# Reading a nanobody interface on a mycobacterial peptidase C39-like protein

The surface this nanobody covers is a patch of helices and loops, where hydrophobic side chains mingle with charged ones. It belongs to a peptidase C39-like domain-containing protein from Mycobacteriaceae, and the sequence shown may be just one domain.

Target: MYGNPDDASRYWVEQSYSDCGLMAVATVVGMVTGDAPTEQDMIELAGNIPSQERPGPIYLPPQPGDDTTDNATAPEDQLRLLKHFGIGATVTNDDIAAAGGIPTGLDALQQYLGTDRKAIVAVNAETIWDQDGDHTEEDHAVVVAAIDSDQQVAYLSDSGTETGAGEQVPLDTFEAGWRASGHALLVTDEPA

Starting nanobody: QVQLVESGGGLVQAEGSLRLSCLVSGDIPRFGTMGWYRQAPGKQREFVARIFFSGRTDYADSVRGRFTISKDNSKKTLYLQMGSLQPEDTAVYYCRLASDDDYWGQGTQVTVSS

Predicted complex (target, then binder):
């Protein structure tokens, strides 16, 4: 067992908007500090911090009746949100690792979790939820609380589904969903 | 706008105790994390202790069990209680508030004589 599977549900909140990146950050803040900010706290905070990835703030909730607003929160903006709480983190993916950044992939993630570092990954939701689709887009962020290498299971805190508190995903399915982002990973710099 | 002012530094003999204070002027962010860092001559600034908005504390291994960080929100003051002081603890101690920007105090000198 790499990481703590009980953490997968302890700070879980179901998202009310397309704000899975904010909810992943809130869960990590809970795991590190023992007290998670609410969804509304995260929306307010992210609405007042300029994004480094696009014009405007890190997050704006969609207006009633408007589905066209891009609400995705990039890992680099998740890092900025964590900084606000005094939590250092590092972003990596396959390209960053190949260019001399910190490692990513399943073996690296297991080592990070084994040293009590917290992790957010970008995944394809259709793959993780075993739903129909082309399974190509990185459209969801989840917290990986633990990996059981004997049982071949990942334990997730997944704000995007009603059963996402301690969601157990076969490791093959998790890897397939994670591959869609090029193994995009945000990991805390220090043990919790 | 936030300003941090450290006080309570000075000269103390080995095995002694000292309490540092950091007064915060301005509005403390609701989720800000406060901490203490130190810099010995010729060395990099290093982490000593922090207290998260939740009240959870974290310590560098070199001070765990000897130092205690605390805060008093009504007085807008961060404290570092330092016990069992050794000459290796000699440094300038800095107060930090982590939020949208990093805020640092000017530092207070702690000198531990043998």
């Amino acid at each position: 067992m790499y990481g703590n599977p009980d953490d997968a549900s302890r700070y879980w909140v179901e998202q009310s908007y397309s704000d899975c990146g904010l909810m992943a950050v809130a869960t990590v803040v809970g795991m590190v500090t023992g007290d998670a900010p609410t969804e509304q706290d995260m929306i307010e905070l992210a609405g007042n911090i300029p994004s480094q990835e696009r014009p405007g703030p890190i997050y704006l909730p969609p207006q009633p009746g408007d589905d066209t607003t891009d609400n995705a929160t990039a890992p680099e903006d998740q890092l900025r949100l964590l900084k606000h709480f005094g939590i250092g983190a590092t972003v990596t993916n396959d390209d960053i690792a190949a260019a001399g950044g910190i490692p990513t992939g399943l073996d690296a993630l297991q080592q990070y979790l084994g040293t009590d570092r917290k992790a957010i990954v970008a995944v394809n939701a259709e793959t993780i939820w075993d739903q129909d689709g082309d399974h190509t887009e990185e459209d969801h962020a989840v917290v990986v609380a633990a990996i059981d290498s004997d049982q071949q299971v990942a334990y997730l805190s997944d704000s995007g589904t009603e059963t996402g508190a301690g969601e157990q995903v076969p490791l093959d399915t998790f890897e397939a969903g994670w591959r869609a982002s090029g193994h995009a990973l945000l990991v805390t710099d220090e043990p919790a | 706008q936030v300003q941090l002012v450290e006080s309570g530094g000075g000269l103390v003999q080995a095995e002694g105790s000292l309490r540092l204070s950091c007064l915060v002027s301005g509005d403390i962010p609701r989720f800000g994390t406060m901490g203490w860092y130190r810099q010995a001559p010729g060395k990099q600034r290093e982490f000593v202790a922090r207290i998260f908005f939740s009240g959870r504390t974290d310590y560098a291994d070199s001070v765990r069990g000897r130092f205690t960080i605390s805060k008093d929100n009504s007085k807008k003051t961060l404290y570092l209680q330092m016990g069992s002081l050794q000459p290796e603890d000699t440094a300038v101690y800095y107060c930090r508030l982590a939020s949208d920007d990093d805020y640092w105090g000017q530092g207070t000198q702690v000198t531990v004589s043998s």

Numbering runs sequentially along each chain, without an antibody numbering scheme, and CDR1, CDR2 and CDR3 are the nanobody's binding loops. Every structure and every rise or fall in binding comes from computation, with no measurement to confirm it. Each variant is built on the best design so far and compared with it.

## p.Phe31Met

Can methionine stand in for phenylalanine in CDR1? Predicted binding is reduced, and the starting design stays. The binder's Phe31 rests against target Pro37, Asp41 and Phe85, whereas the methionine variant cannot be placed with confidence. A flexible chain may be a poor match for a surface that suits a flat ring.

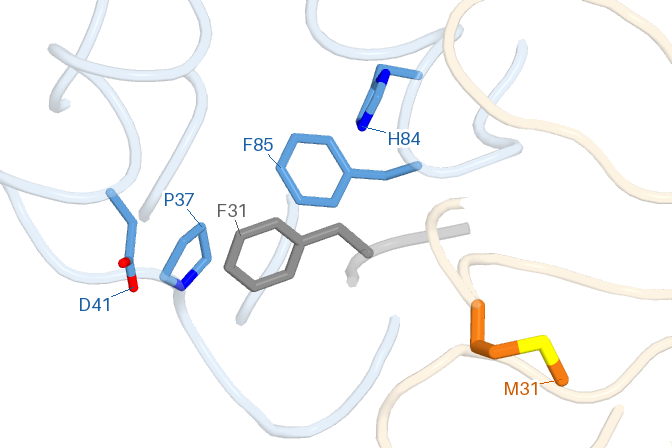
Close-up of p.Phe31Met, laid onto the earlier design's pose, with the old side chain gray, the new one orange and target Pro37, Asp41, His84 and Phe85 blue. Throughout, dashed lines are the polar contacts of just the one model drawn; the text follows the consensus of the predictions, so the two can differ.

## p.Arg30Gln and p.Ser54Asn

What do two neutral amides bring? Together they are expected to reduce affinity, so neither is kept. In CDR1, Arg30 forms a salt bridge with target Asp41, which uncharged glutamine cannot do. In CDR2, Ser54 touches target Thr33 and hydrogen-bonds to its backbone. The variant has no reliable pose, and either substitution could be responsible.

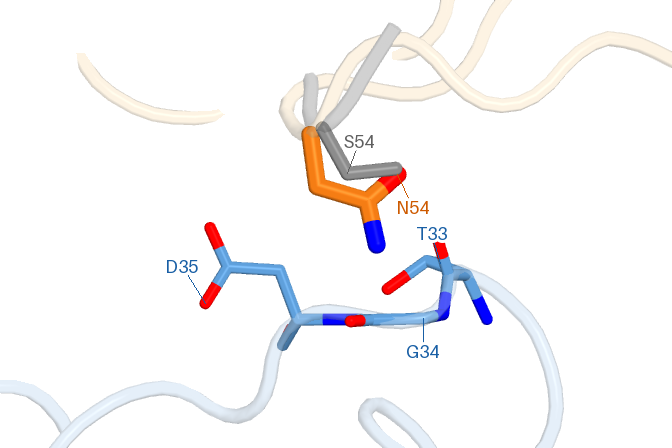
The p.Ser54Asn substitution, laid onto the earlier design's pose, beside target Thr33, Gly34 and Asp35.

## p.Arg56Lys

Does the kind of positive charge matter at CDR2 position 56? Lysine is predicted to boost binding and is carried forward. Arginine touches target Val32 and Thr33 and hydrogen-bonds to the backbones of Val32 and Ala192. Lysine retains only the Val32 hydrogen bond and the Thr33 packing, so the contacts do not explain the gain.

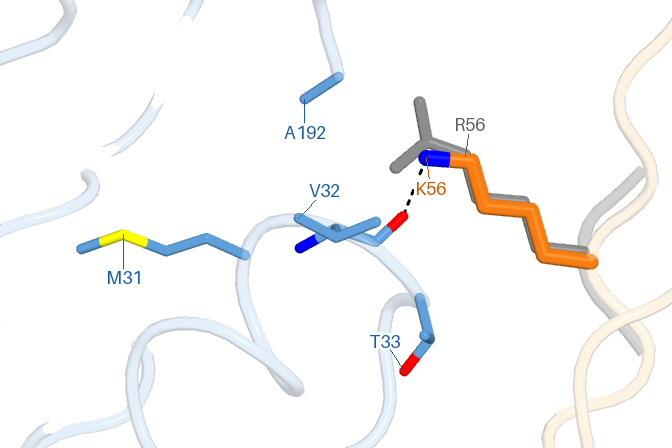
The p.Arg56Lys substitution near target Met31, Val32, Thr33 and Ala192.

## p.Gly32His

What happens when a CDR1 glycine acquires a ring? Predicted binding is essentially unchanged, and glycine stays. Gly32 only grazes target His84, and the new histidine finds no stable partner. The backbone of binder Phe31 gains a hydrogen bond to His84, with no evident net benefit.

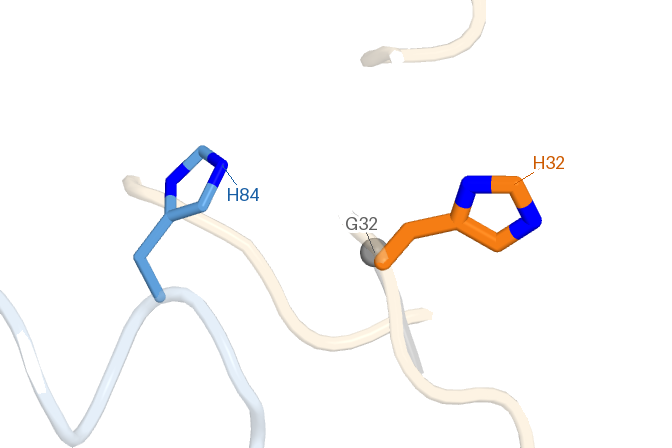
The p.Gly32His substitution with target His84.

## p.Ser54Thr and p.Asp100Glu

How does the binder respond to an extra carbon in both CDR2 and CDR3? The pair is expected to enhance affinity and joins the best design so far.

Thr54 preserves serine's contacts with target Thr33 and adds packing against Asp35. Asp100 touches target Ile49 and bonds to His84 through its backbone. The longer Glu100 forms a salt bridge with target Arg80, hydrogen-bonds to Lys83 and His84, and leans on His84. Elsewhere, binder Ser99 gains a bond to the His84 backbone, while Phe31 and Phe53 lose contact with target Pro37 and Asp35, respectively. The salt bridge is an appealing explanation, but this variant cannot divide the credit.

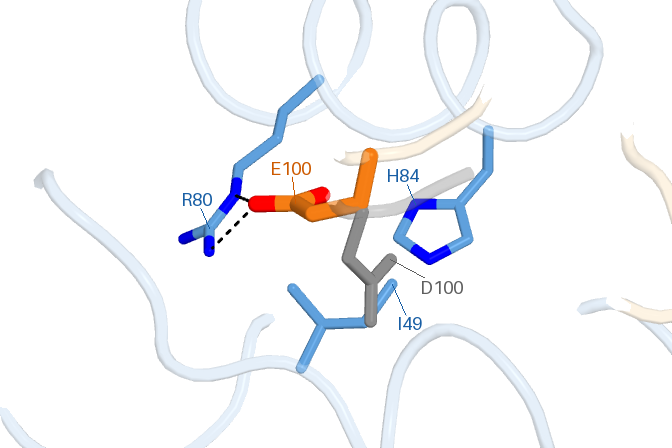
The p.Asp100Glu substitution among target Ile49, Arg80 and His84.

## p.Thr54Asn

How does asparagine fare on its own at position 54? Predicted binding is sharply reduced, so threonine remains. Thr54 fits against target Thr33 and Asp35 and bonds to the Thr33 backbone, while the asparagine variant yields no dependable pose. Both variants carrying Asn54 share that problem, suggesting that an amide cannot reproduce the geometry of a short hydroxyl side chain here.

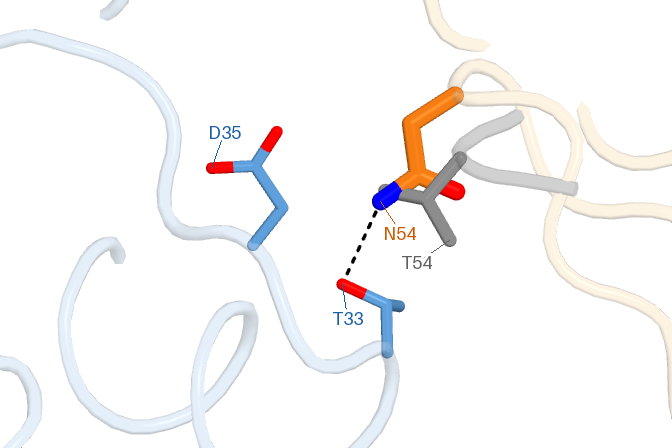
The p.Thr54Asn substitution next to target Thr33 and Asp35.

## p.Phe53Tyr and p.Lys56Arg

What comes of adding a hydroxyl in CDR2 while restoring arginine? Predicted binding stays about level, and neither substitution is adopted. Tyr53 keeps phenylalanine's packing on target Val29, Thr33 and Phe85 and adds a hydrogen bond to the Asp35 backbone. Arg56 keeps lysine's contacts, adding packing on target Val32 and a bond to the Met31 backbone. Since lysine was preferred earlier, tyrosine might be offsetting a cost of arginine, but it is not tested alone.

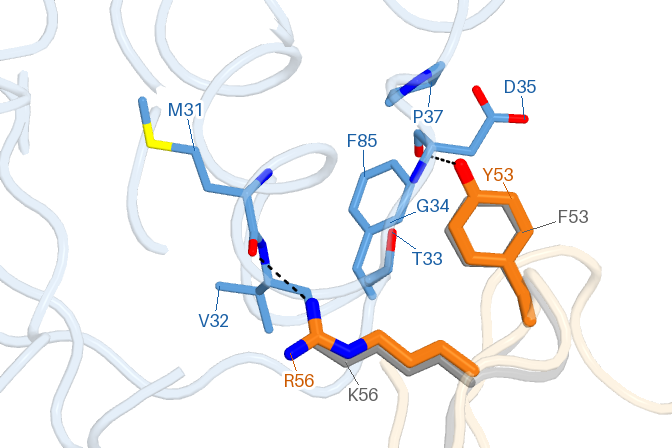
The p.Phe53Tyr and p.Lys56Arg substitutions with target residues including Met31, Val32, Thr33, Asp35 and Phe85.

## p.Glu100Asp

Does side-chain length matter for this CDR3 acid? Shortening it is predicted to diminish binding, and Glu100 is retained. Aspartate maintains the contacts with target Lys83 and His84, and binder Phe31 gains packing on His84, but the salt bridge to target Arg80 disappears. This isolates half of the earlier pair and suggests that glutamate's reach is useful.

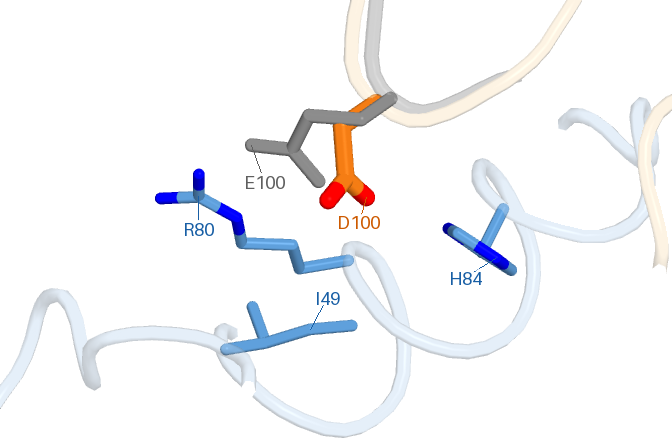
The p.Glu100Asp substitution alongside target Ile49, Arg80 and His84.

## p.Thr54Ser and p.Glu100Phe

What if serine returns to CDR2 and a ring replaces the CDR3 acid? Predicted binding is reduced, and both are set aside. Ser54 makes the same contacts as threonine, and binder Phe53 regains target Asp35. Phe100 lies against target Ile49 and Arg80, giving up the salt bridge and the hydrogen bonds to Lys83 and His84. Those polar losses are the likelier cause, though serine may contribute.

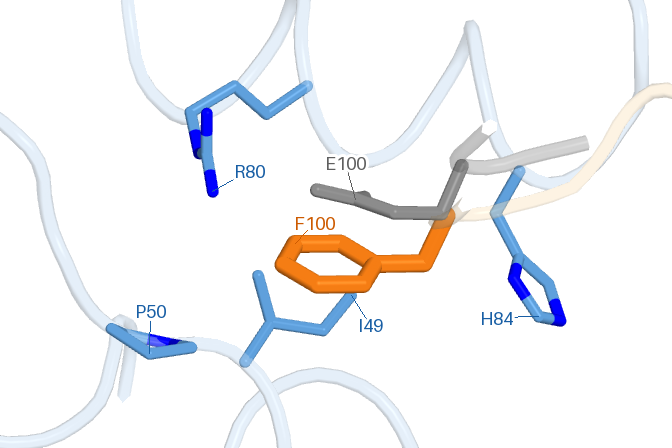
The p.Glu100Phe substitution near target Ile49, Pro50, Arg80 and His84.

## p.Thr33Val and p.Phe52Ile

How do branched aliphatic side chains suit CDR1 and CDR2? This combination is expected to reduce affinity and is dropped. The binder's Thr33 hydrogen-bonds to the backbone of target Phe85, while valine, lacking a hydroxyl, merely brushes that residue. Phe52 covers target Val32 and Thr33, whereas isoleucine contacts Thr33 and Asp35.

The neighbours shift too. Binder Arg50 loses its salt bridge to target Glu190, and Thr54 trades its hold on target Thr33 for a hydrogen bond to Asp35. New packing by binder Phe31 on target Leu45, and Phe53 on Pro37, apparently fails to compensate.

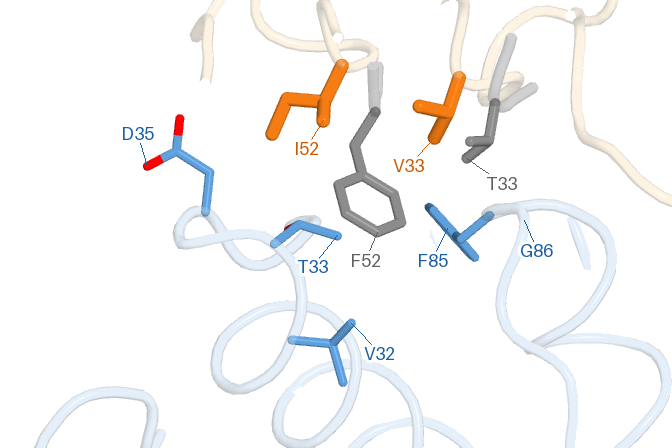
The p.Phe52Ile and p.Thr33Val substitutions with target Val32, Thr33, Asp35, Phe85 and Gly86.

## p.Gly32Ser

What does a small polar side chain do at CDR1 position 32? Serine is expected to enhance affinity and enters the best design so far. Like glycine, it hardly meets target His84. Around it, however, the backbone of binder Arg30 gains a hydrogen bond to His84, and binder Thr33 settles against target Gly86. Binder Ser99 loses its bond to His84, and Glu100 its packing there. The benefit may be indirect, with serine favoring a loop shape that neither glycine nor histidine does.

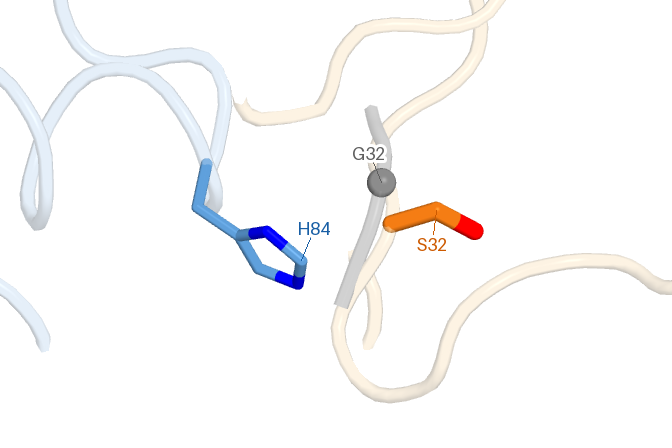
The p.Gly32Ser substitution with target His84.

## p.Thr33Ala and p.Ser99Thr

What follows from trimming a CDR1 side chain and enlarging one in CDR3? Predicted binding is improved, and both are carried forward. Ala33 gives up threonine's hydrogen bond to target Phe85 and only skims His84, Phe85 and Gly86. Thr99 packs against target His84, which serine scarcely reaches, and binder Asp101 gains a salt bridge to target Arg80. Neither substitution can claim the gain alone, but the hydrogen bond from position 33 appears dispensable in this setting.

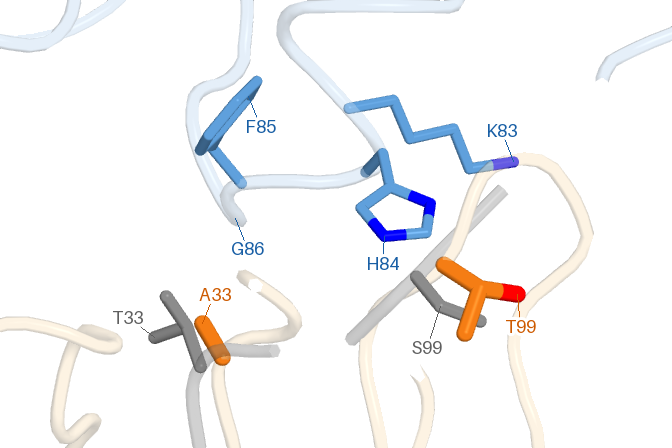
The p.Thr33Ala and p.Ser99Thr substitutions beside target Lys83, His84, Phe85 and Gly86.

## p.Thr54Leu and p.Arg96Asn

How do a hydrophobic residue in CDR2 and one less charge in CDR3 play out? They are predicted to diminish binding, and neither is kept. Leu54 still touches target Asp35 but loses the packing and hydrogen bond at Thr33. Arg96 has only a faint contact with target Lys83, and asparagine has no lasting one. Binder Arg50 and Phe53 pick up target Gly86 and Asp35, respectively. The missing hydroxyl at position 54 is a plausible cause, though not an isolated one.

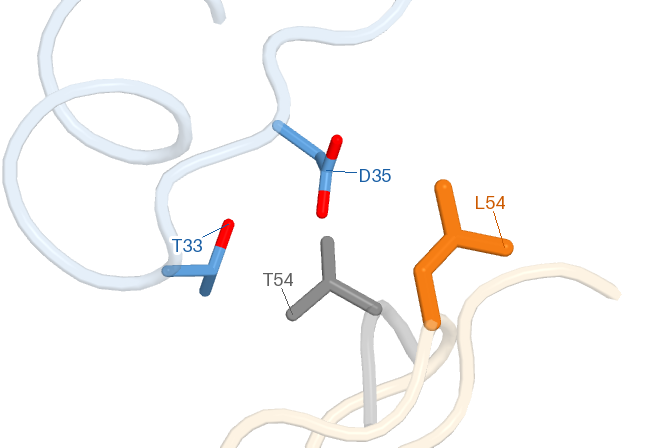
The p.Thr54Leu substitution by target Thr33 and Asp35.

## p.Ala98Arg

What does a long, basic side chain do at CDR3 position 98? It is expected to reduce affinity greatly, so alanine stays. Ala98 sits lightly against target Lys83, His84 and Gly86. Arginine packs on Gly86, but binder Arg30 loses its bond to His84, and Glu100 and Asp101 both lose their grip on target Arg80. Added bulk and positive charge beside a basic patch probably unsettle the loop.

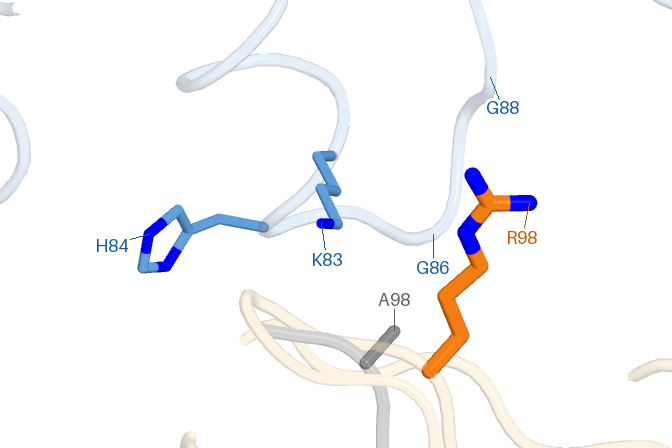
The p.Ala98Arg substitution among target Lys83, His84, Gly86 and Gly88.

## p.Phe31Ser

Can CDR1 exchange its ring for a small polar group? Predicted binding falls steeply, and Phe31 is retained. Serine still reaches target Phe85 but loses Pro37 and Asp41. Together with the methionine result, this suggests that both the size and the shape of the ring matter.

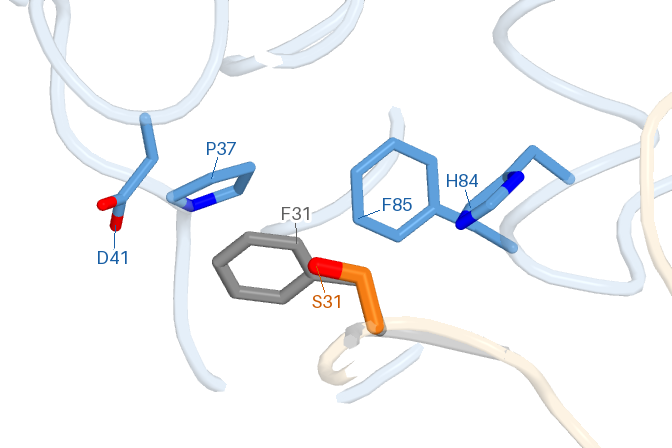
The p.Phe31Ser substitution facing target Pro37, Asp41, His84 and Phe85.

## p.Thr99Asn

Can an amide take threonine's place in CDR3? Asparagine is predicted to diminish binding, so Thr99 stays. Both side chains pack against target His84, leaving the difference unexplained by contacts.

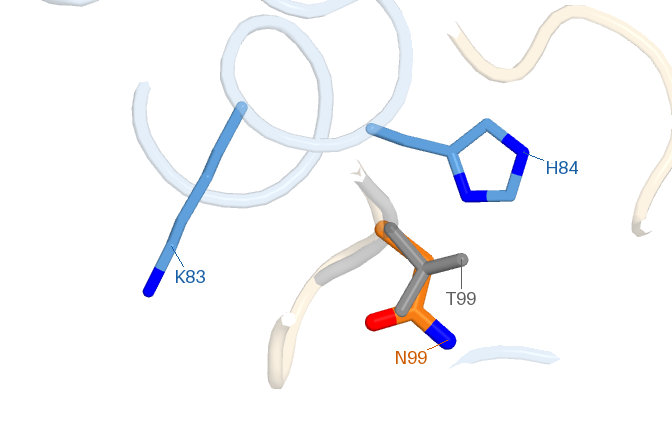
The p.Thr99Asn substitution next to target Lys83 and His84.

## What this target wants from a binder

The best design overall carries p.Gly32Ser, p.Thr33Ala, p.Ser54Thr, p.Arg56Lys, p.Ser99Thr and p.Asp100Glu. Its predicted binding is far stronger than that of the starting nanobody, and its interface is modelled with confidence.

Final nanobody: QVQLVESGGGLVQAEGSLRLSCLVSGDIPRFSAMGWYRQAPGKQREFVARIFFTGKTDYADSVRGRFTISKDNSKKTLYLQMGSLQPEDTAVYYCRLATEDDYWGQGTQVTVSS

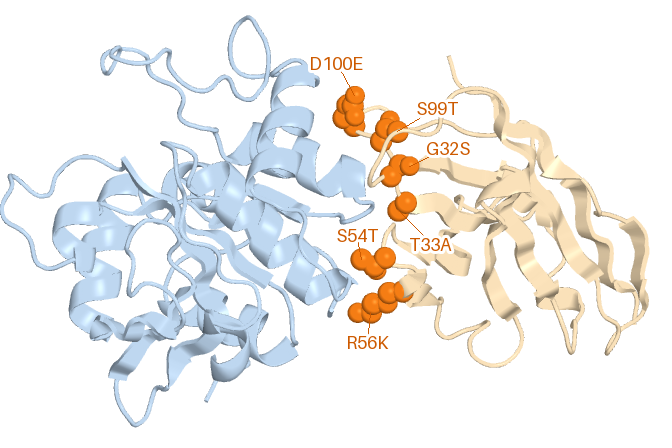
The whole final complex, with the target pale blue, the binder pale orange and side chains that differ from the start as orange spheres.

In CDR1, the predictions favor an aromatic Phe31 against target Pro37, Asp41 and Phe85, next to Arg30 pairing with Asp41. Small residues follow: Ser32, then Ala33, whose support comes only in combination with Thr99.

In CDR2, they favor keeping the rings of Phe52 on target Val32 and Thr33, and Phe53 on Val29 and Phe85. A short hydroxyl side chain at position 54 bonds to the target's Thr33 backbone, and Lys56 bonds to that of Val32.

In CDR3, they favor a small Ala98, Thr99 against target His84, and acids facing the basic patch. In the final model, Glu100 packs on target Ile49 and Arg80 and hydrogen-bonds to His84, while Asp101 and Asp102 form the salt bridges to Arg80 and Lys83, respectively.

The predictions argue most strongly against serine at binder position 31, asparagine at 54 and arginine at 98. They also disfavor methionine at 31, asparagine at 99 and shortening Glu100 to aspartate.